The target is a bacterial DUF433 domain-containing protein.

Target sequence: MFQPTQYNLIQKTPGVCGGNARIRDTRIPVWTLVSFRQQGVSEQELLENYPGLNQQDLTAAWSYYAQHSAEIDQIIADDN

Starting nanobody, numbered sequentially along the chain: EVQLVESGGGLVQAGGSLRLSCVASGINFFFAILAWYRQPPGNERDWVATIAGGGTVYADSVKGRFTVSRDNAKNTLYLQMNSLEPEDTATYYCWDVYNEIWGQGTLVTVSS

Backbone model:
Amino acid sequence: MFQPTQYNLIQKTPGVCGGNARIRDTRIPVWTLVSFRQQGVSEQELLENYPGLNQQDLTAAWSYYAQHSAEIDQIIADDN
Amino acid sequence: EVQLVESGGGLVQAGGSLRLSCVASGINFFFAILAWYRQPPGNERDWVATIAGGGTVYADSVKGRFTVSRDNAKNTLYLQMNSLEPEDTATYYCWDVYNEIWGQGTLVTVSS
């Protein structure tokens, strides 16, 4: 199964979110969504609290994480 | 209505430490994406750090010296600044990333 290109849904822009991967042109970082999921927050709860996102955005975030887990894990771990 | 109020700024000698606070109201603090920015005199606002979802990201210029934390019971974001240098002199702002709301800022002056 081929998913739509996720590069259009994930962007890195110097000066936005510290240059970290974000959803489309929003200021919502991929690492933030991943961190919430790791804490057990449901996708429905994420969509309710970020009404500018849709399910395709979440799917893109998870696909990005699957391909860039070292990058995202490092960002989350730096909280320590 | 979302409101952010920074406090804790002041005059500190180089090598010293200072803790800034940002009290937030009108938001679901647990889901908030919050950031610290700073604006040195005569310069643009520079990103310092972002905290959300239990994680924090820092600008390279402050890694190892600054720590962001939060107290969900008090709806308060903190910036602990250690090993301060004159180059850290700036007005520090807290920023609600999703709602695009700035606080009023708090001035930090680091003297040599």

All structures and effects on binding are a prediction model's estimates, not measurements.

## Design 1

Problem. Binder A52 rests against target W31 and T32, and G53 hydrogen-bonds through its backbone to target S35 and Q39. Binder G55 hardly reaches the target, while Y98 lies against target I28, Y50 and P51. How should A52R, G53H, G55V and Y98A together rank against the start in predicted binding?

Solution. Below it. The model finds no reliable placement. Crowding in CDR2 and loss of the CDR3 aromatic ring are both plausible causes.

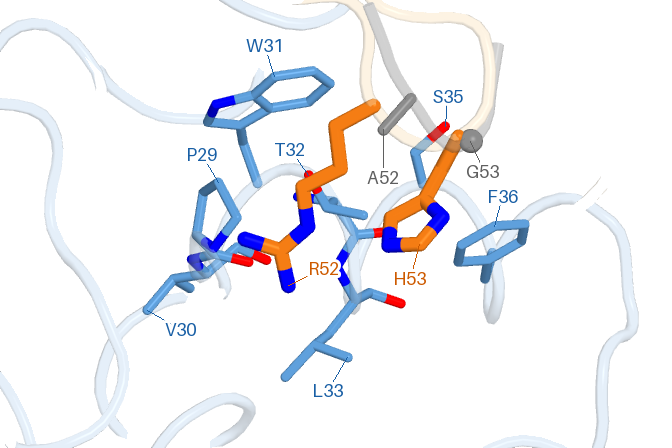
Binder G53H and A52R, overlaid on the earlier pose near target W31, T32 and S35, with old side chains gray, new ones orange and target residues blue. In every panel, a dashed line is a polar contact in that particular model; the text follows the consensus of the predictions, so the two can differ.

## Design 2

Problem. Binder F30 contacts target F36 and V41; binder G54 grazes target S35, Q39 and D79. Would F30W with G54Q be predicted to bind better or worse than the start?

Solution. Neither; about the same. Binder W30 keeps only the F36 contact. Binder Q54 hydrogen-bonds to target S35 and Q38, but G53 loses its backbone bonds, so gains may offset losses.

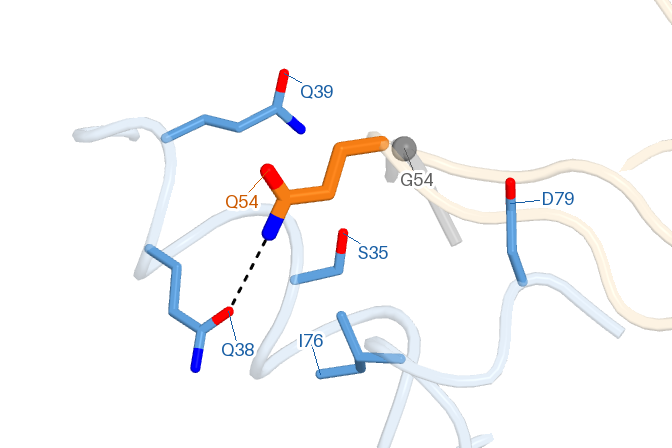
Binder G54Q near target S35, Q38 and Q39.

## Design 3

Problem. Binder V57 sits against target W31 and I75. If you tried V57L with F30S, G53H and G54H, also changing the F36/V41 contact and the glycines near target S35, what prediction would you anticipate?

Solution. A decline, with no dependable pose. Serine offers little hydrophobic surface, and two histidines may crowd the target helix, but no edit is isolated.

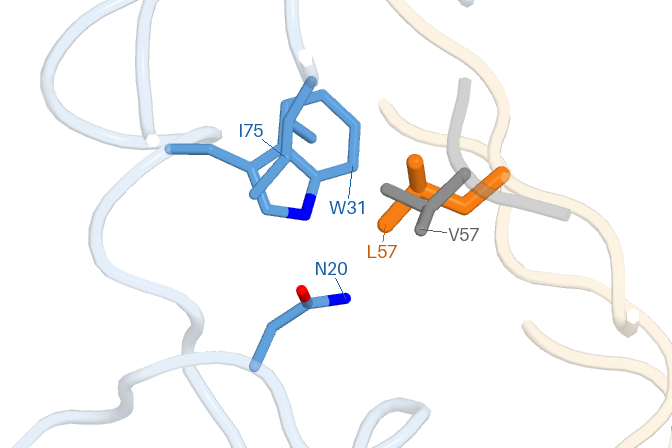
Binder V57L near target N20, W31 and I75.

## Design 4

Problem. Binder N28 hydrogen-bonds to target N49, and V97 touches target R27. Beside F30, binder F31 nestles among target F36, V41, E45, N49 and Y50. Estimate whether N28H, F30L, F31I and V97I improve, impair or maintain predicted binding.

Solution. They likely maintain it. Binder H28 and L30 make only glancing contact, but I31 retains target F36, V41, N49 and a backbone bond to Y50. Binder I97 still meets R27, and I33 gains contacts that may compensate. Position 31 apparently need not be aromatic.

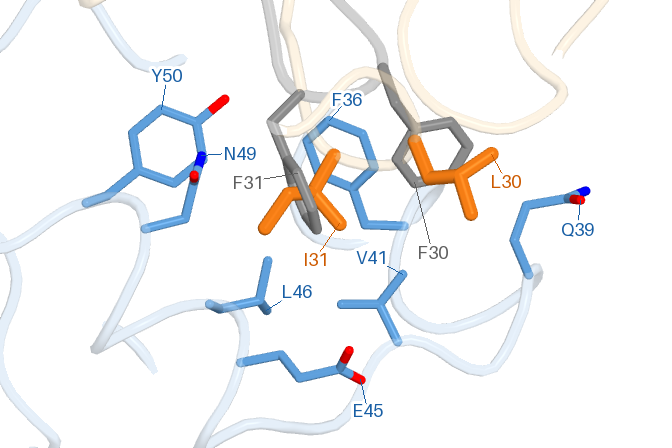
Binder F31I and F30L near target F36, V41 and Y50.

## Design 5

Problem. Binder I33 fits against target I28, T32 and Y50; N28 bonds to target N49, and G54 and G55 skim target D79. After N28E, I33F, G54E and G55E, is the binder predicted to attach better?

Solution. No, less well, and its position becomes uncertain. Glutamates could be repelled by target D79, and phenylalanine may be too bulky at 33.

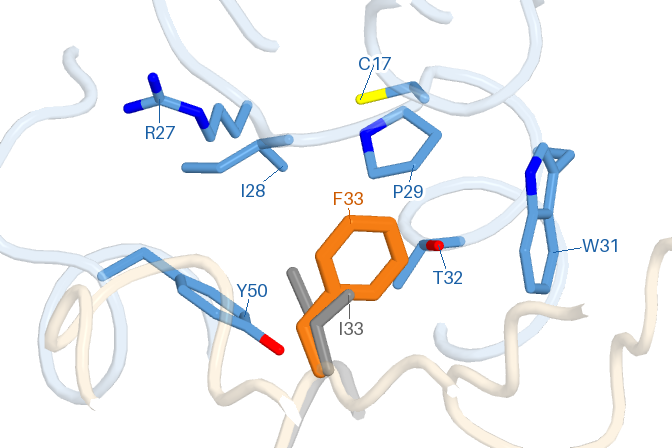
Binder I33F, overlaid on the earlier pose near target I28, T32 and Y50.

## Design 6

Problem. Binder F31 and Y98 both lean on target Y50 and its neighbors. What is your best estimate: do F31S and Y98H strengthen, weaken or preserve binding?

Solution. They weaken it, by this estimate, and no convincing complex emerges. Both substitutes are smaller and more polar, probably covering this hydrophobic surface poorly.

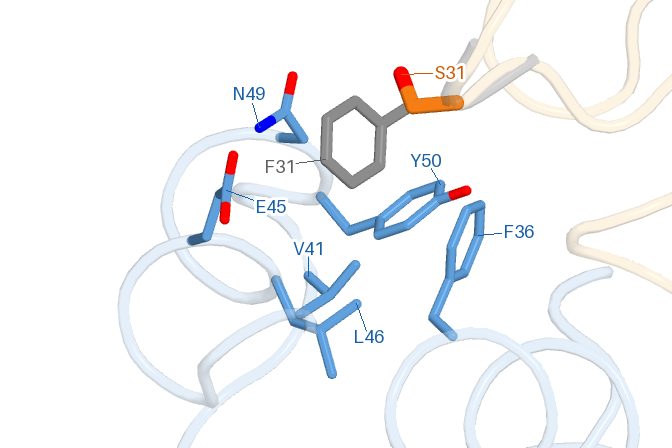
Binder F31S, overlaid on the earlier pose near target F36, V41 and Y50.

## Design 7

Problem. Binder G54 makes little contact, and T56 hydrogen-bonds to target D79. How should G54N with T56R rank in predicted binding against the best design so far, still the start?

Solution. Above it, so both edits carry forward. Binder N54 touches target Q39 and makes a backbone bond to S35, while G53 loses its bonds to both. Binder R56 pairs backbone to backbone with target I75, which may secure the loop. Arginine could also suit the target's acidic tail, though no salt bridge appears.

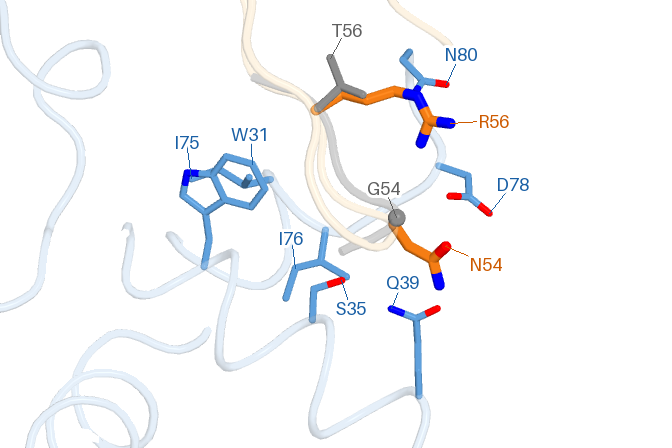
Binder T56R and G54N near target S35, Q39 and I75.

## Design 8

Problem. Binder N28 bonds to target N49, and A52 lies close against target W31 and T32. Would N28G with A52Y be predicted to bind better or worse than design 7?

Solution. Much worse, without a credible pose. Tyrosine probably overfills the space at 52, as arginine may in design 1. Glycine at 28 also removes a hydrogen-bonding side chain.

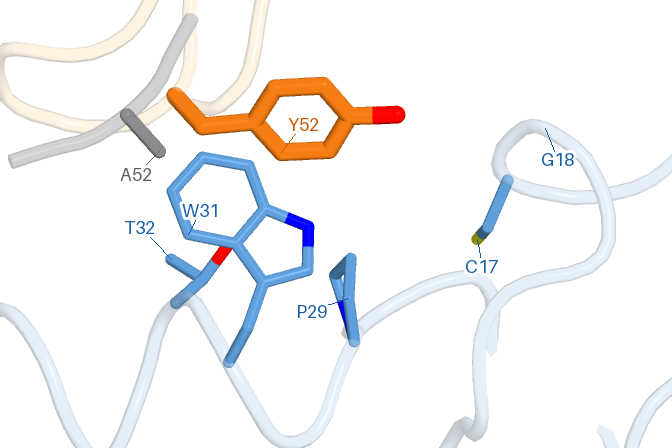
Binder A52Y near target P29, W31 and T32.

## Design 9

Problem. Binder Y58 has no consistent target contact. Binder Y98 covers target I28, Y50 and P51 and hydrogen-bonds to the target's G52 backbone. If you tried Y58E with Y98W, what prediction would you anticipate?

Solution. A decline. Binder W98 keeps the packing but loses that bond, and N28 loses its bond to target N49, although N54 gains one to S35. Tyrosine's hydroxyl may matter, but E58, still without steady contact, could act indirectly.

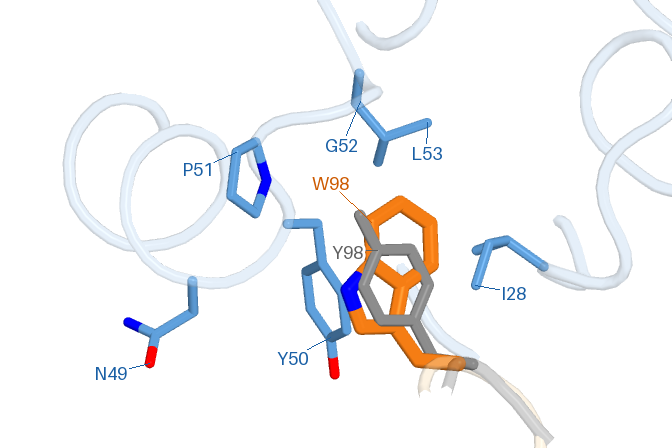
Binder Y98W near target I28, Y50, P51 and G52.

## Design 10

Problem. Binder F30 and F31 cover target F36 and V41, G55 brushes target W31, and R56 bonds to target I75. Estimate whether F30L, F31W, G55P and R56K improve, impair or maintain predicted binding.

Solution. They likely impair it greatly; the model cannot settle on a pose. Since design 4 tolerates F30L, oversized tryptophan at 31 or rigid proline at 55 is more suspect, though R56K may contribute.

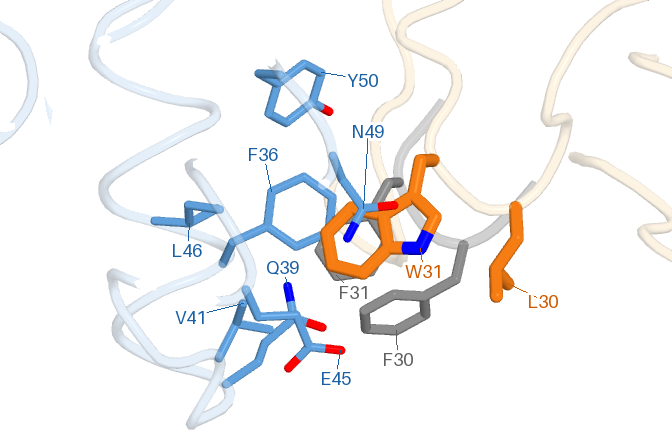
Binder F31W and F30L near target F36, V41 and Y50.

## Design 11

Problem. Binder I33 contacts target I28, P29, T32 and Y50, while G53 now only skims the helix around target F36. Binder V57 meets target W31 and I75, and V97 meets target R27. After I33M, G53A, V57I and V97E, is the binder predicted to attach better than design 7?

Solution. Yes, far better, and all four edits carry forward. Binder M33 reaches target C17 and P29, A53 sets its methyl against target T32 and F36, and I57 keeps valine's partners. Binder E97 forms a salt bridge and a backbone bond with target R27, which Y98 now also engages. Charge pairing and snugger packing plausibly outweigh a few lost contacts, but the credit cannot be divided.

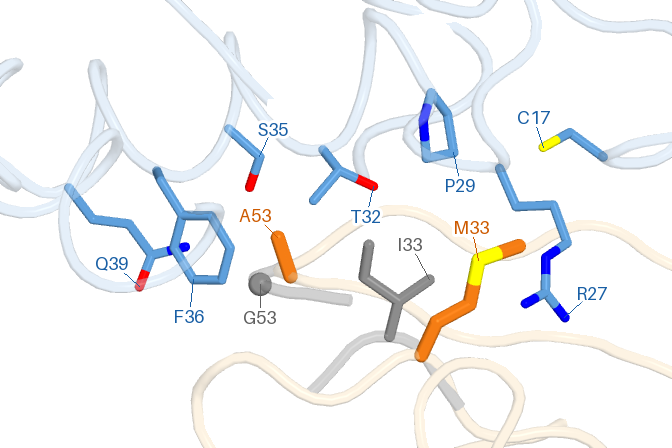
Binder I33M and G53A near target C17, P29, T32 and F36.

## Design 12

Problem. Binder F30 covers target F36 and V41; binder A52 touches target T32 and W31, now with a backbone bond to the latter. Would you estimate that F30R and A52V strengthen, weaken or preserve binding relative to design 11?

Solution. They weaken it sharply, by this estimate, leaving no trustworthy placement. Arginine brings charge to a hydrophobic patch, and even valine may be too large at 52.

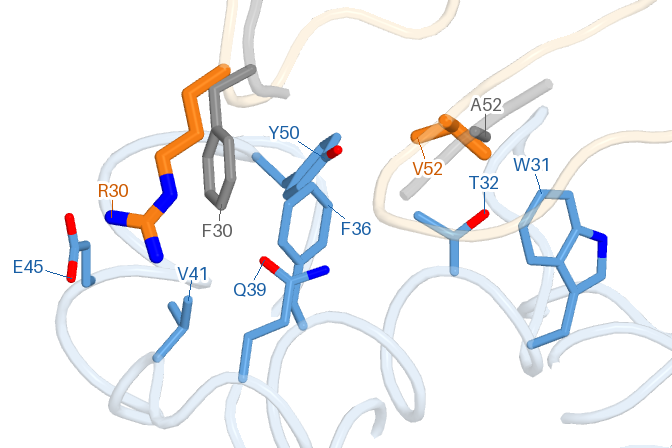
Binder A52V and F30R near target W31, T32, F36 and V41.

## Design 13

Problem. Binder A53 presses on target T32 and F36, and N54 makes a backbone bond to target S35. How should A53G with N54S rank against the best design so far in predicted binding?

Solution. Far below it. Binder S54 keeps the bond, but G53 scarcely touches the helix. Binder A52 loses its bond to target W31, and F31 and M33 shed contacts. The missing methyl is the likelier cause, though serine is not cleared.

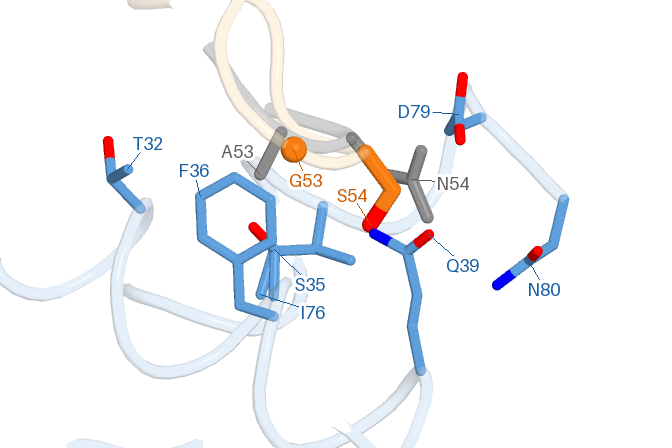
Binder N54S and A53G near target T32, S35 and F36.

## Design 14

Problem. Binder F31 fills the patch between target F36 and Y50, and E97 pairs with target R27. Would F31L with E97D be predicted to bind better or worse than design 11?

Solution. Much worse, with the docking left unresolved. Shorter aspartate may reach R27 poorly, and leucine may fit less well than either phenylalanine or the isoleucine of design 4.

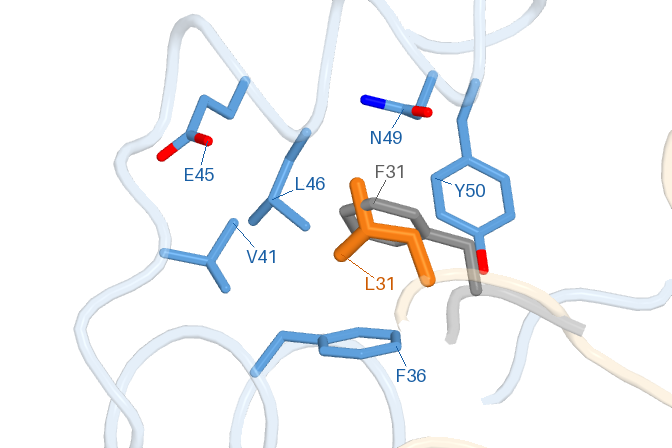
Binder F31L near target F36, V41 and Y50.

## Design 15

Problem. Binder A53 abuts target T32 and F36, while G55 passes lightly by target W31, I75 and I76. If you tried A53P with G55T, what prediction would you anticipate?

Solution. A steep decline, with no well-defined pose. Proline restricts the backbone, and threonine may disfavor a turn that glycine allows, so CDR2 could be distorted.

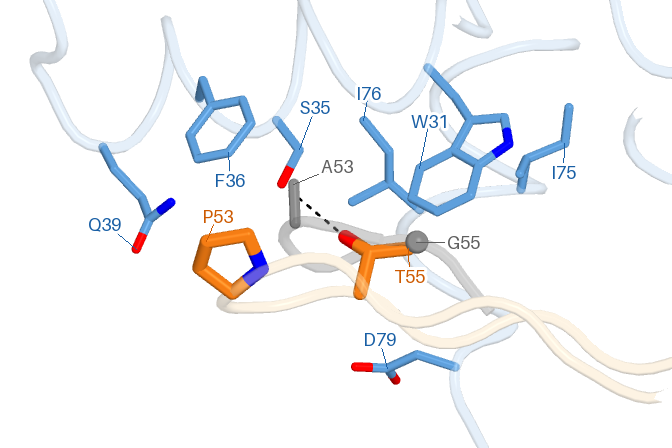
Binder G55T and A53P near target W31, S35 and F36.

## Design 16

Problem. Binder N54 and R56 make backbone bonds to target S35 and I75, respectively. Estimate whether N54Q and R56I improve, impair or maintain predicted binding.

Solution. They likely impair it severely. Binder Q54 bonds to target Q39 instead, I56 only grazes the target's tail, and M33 shifts away from target C17 and P29. Losing both backbone bonds probably loosens CDR2. Design 2 tolerates Q54, which casts more suspicion on I56, though the background differs.

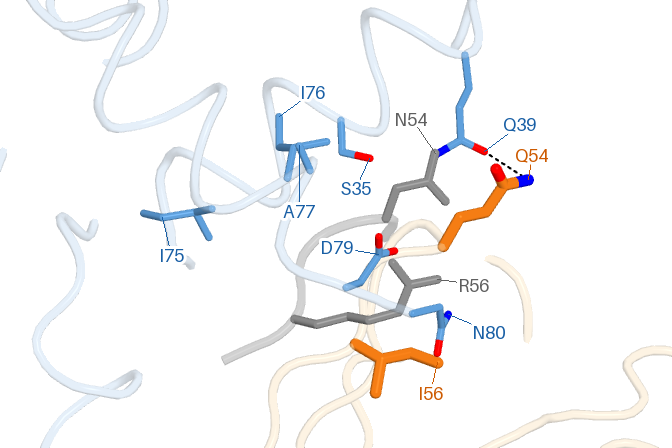
Binder N54Q and R56I near target S35, Q39, I75 and D79.

## What this target wants

Design 11 is the best overall, predicted to bind far better than the start, with I33M, G53A, G54N, T56R, V57I and V97E.

Final sequence: EVQLVESGGGLVQAGGSLRLSCVASGINFFFAMLAWYRQPPGNERDWVATIAANGRIYADSVKGRFTVSRDNAKNTLYLQMNSLEPEDTATYYCWDEYNEIWGQGTLVTVSS

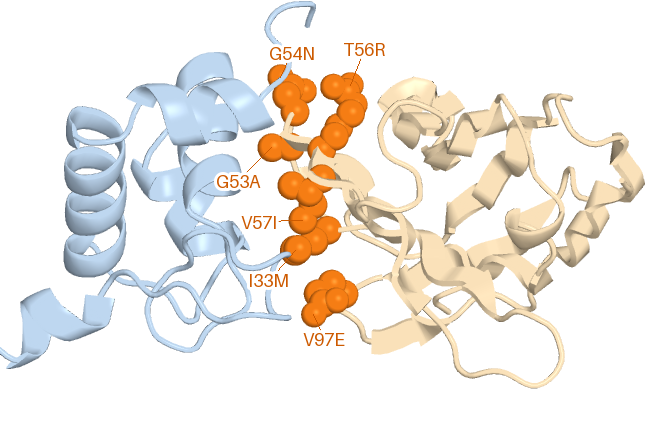
The final complex, with the target pale blue, the binder pale orange and side chains changed from the start as orange spheres.

The predictions favor hydrophobic binder residues at 30 and 31 over target F36 and V41, methionine at 33 against target C17 and P29, and isoleucine at 57 against target W31 and I75. In CDR2 they favor alanines at 52 and 53 along the target helix, glycine at 55, and N54 and R56 making backbone bonds. In CDR3, glutamates at 97 and 100 pair with target R27, while Y98 spans target R27, I28 and Y50.

They disfavor anything larger than alanine at binder 52 or 53, replacing G55 or Y98, polar residues at 30 or 31, and shortening E97. Every design combines edits, so each single-position preference remains an inference.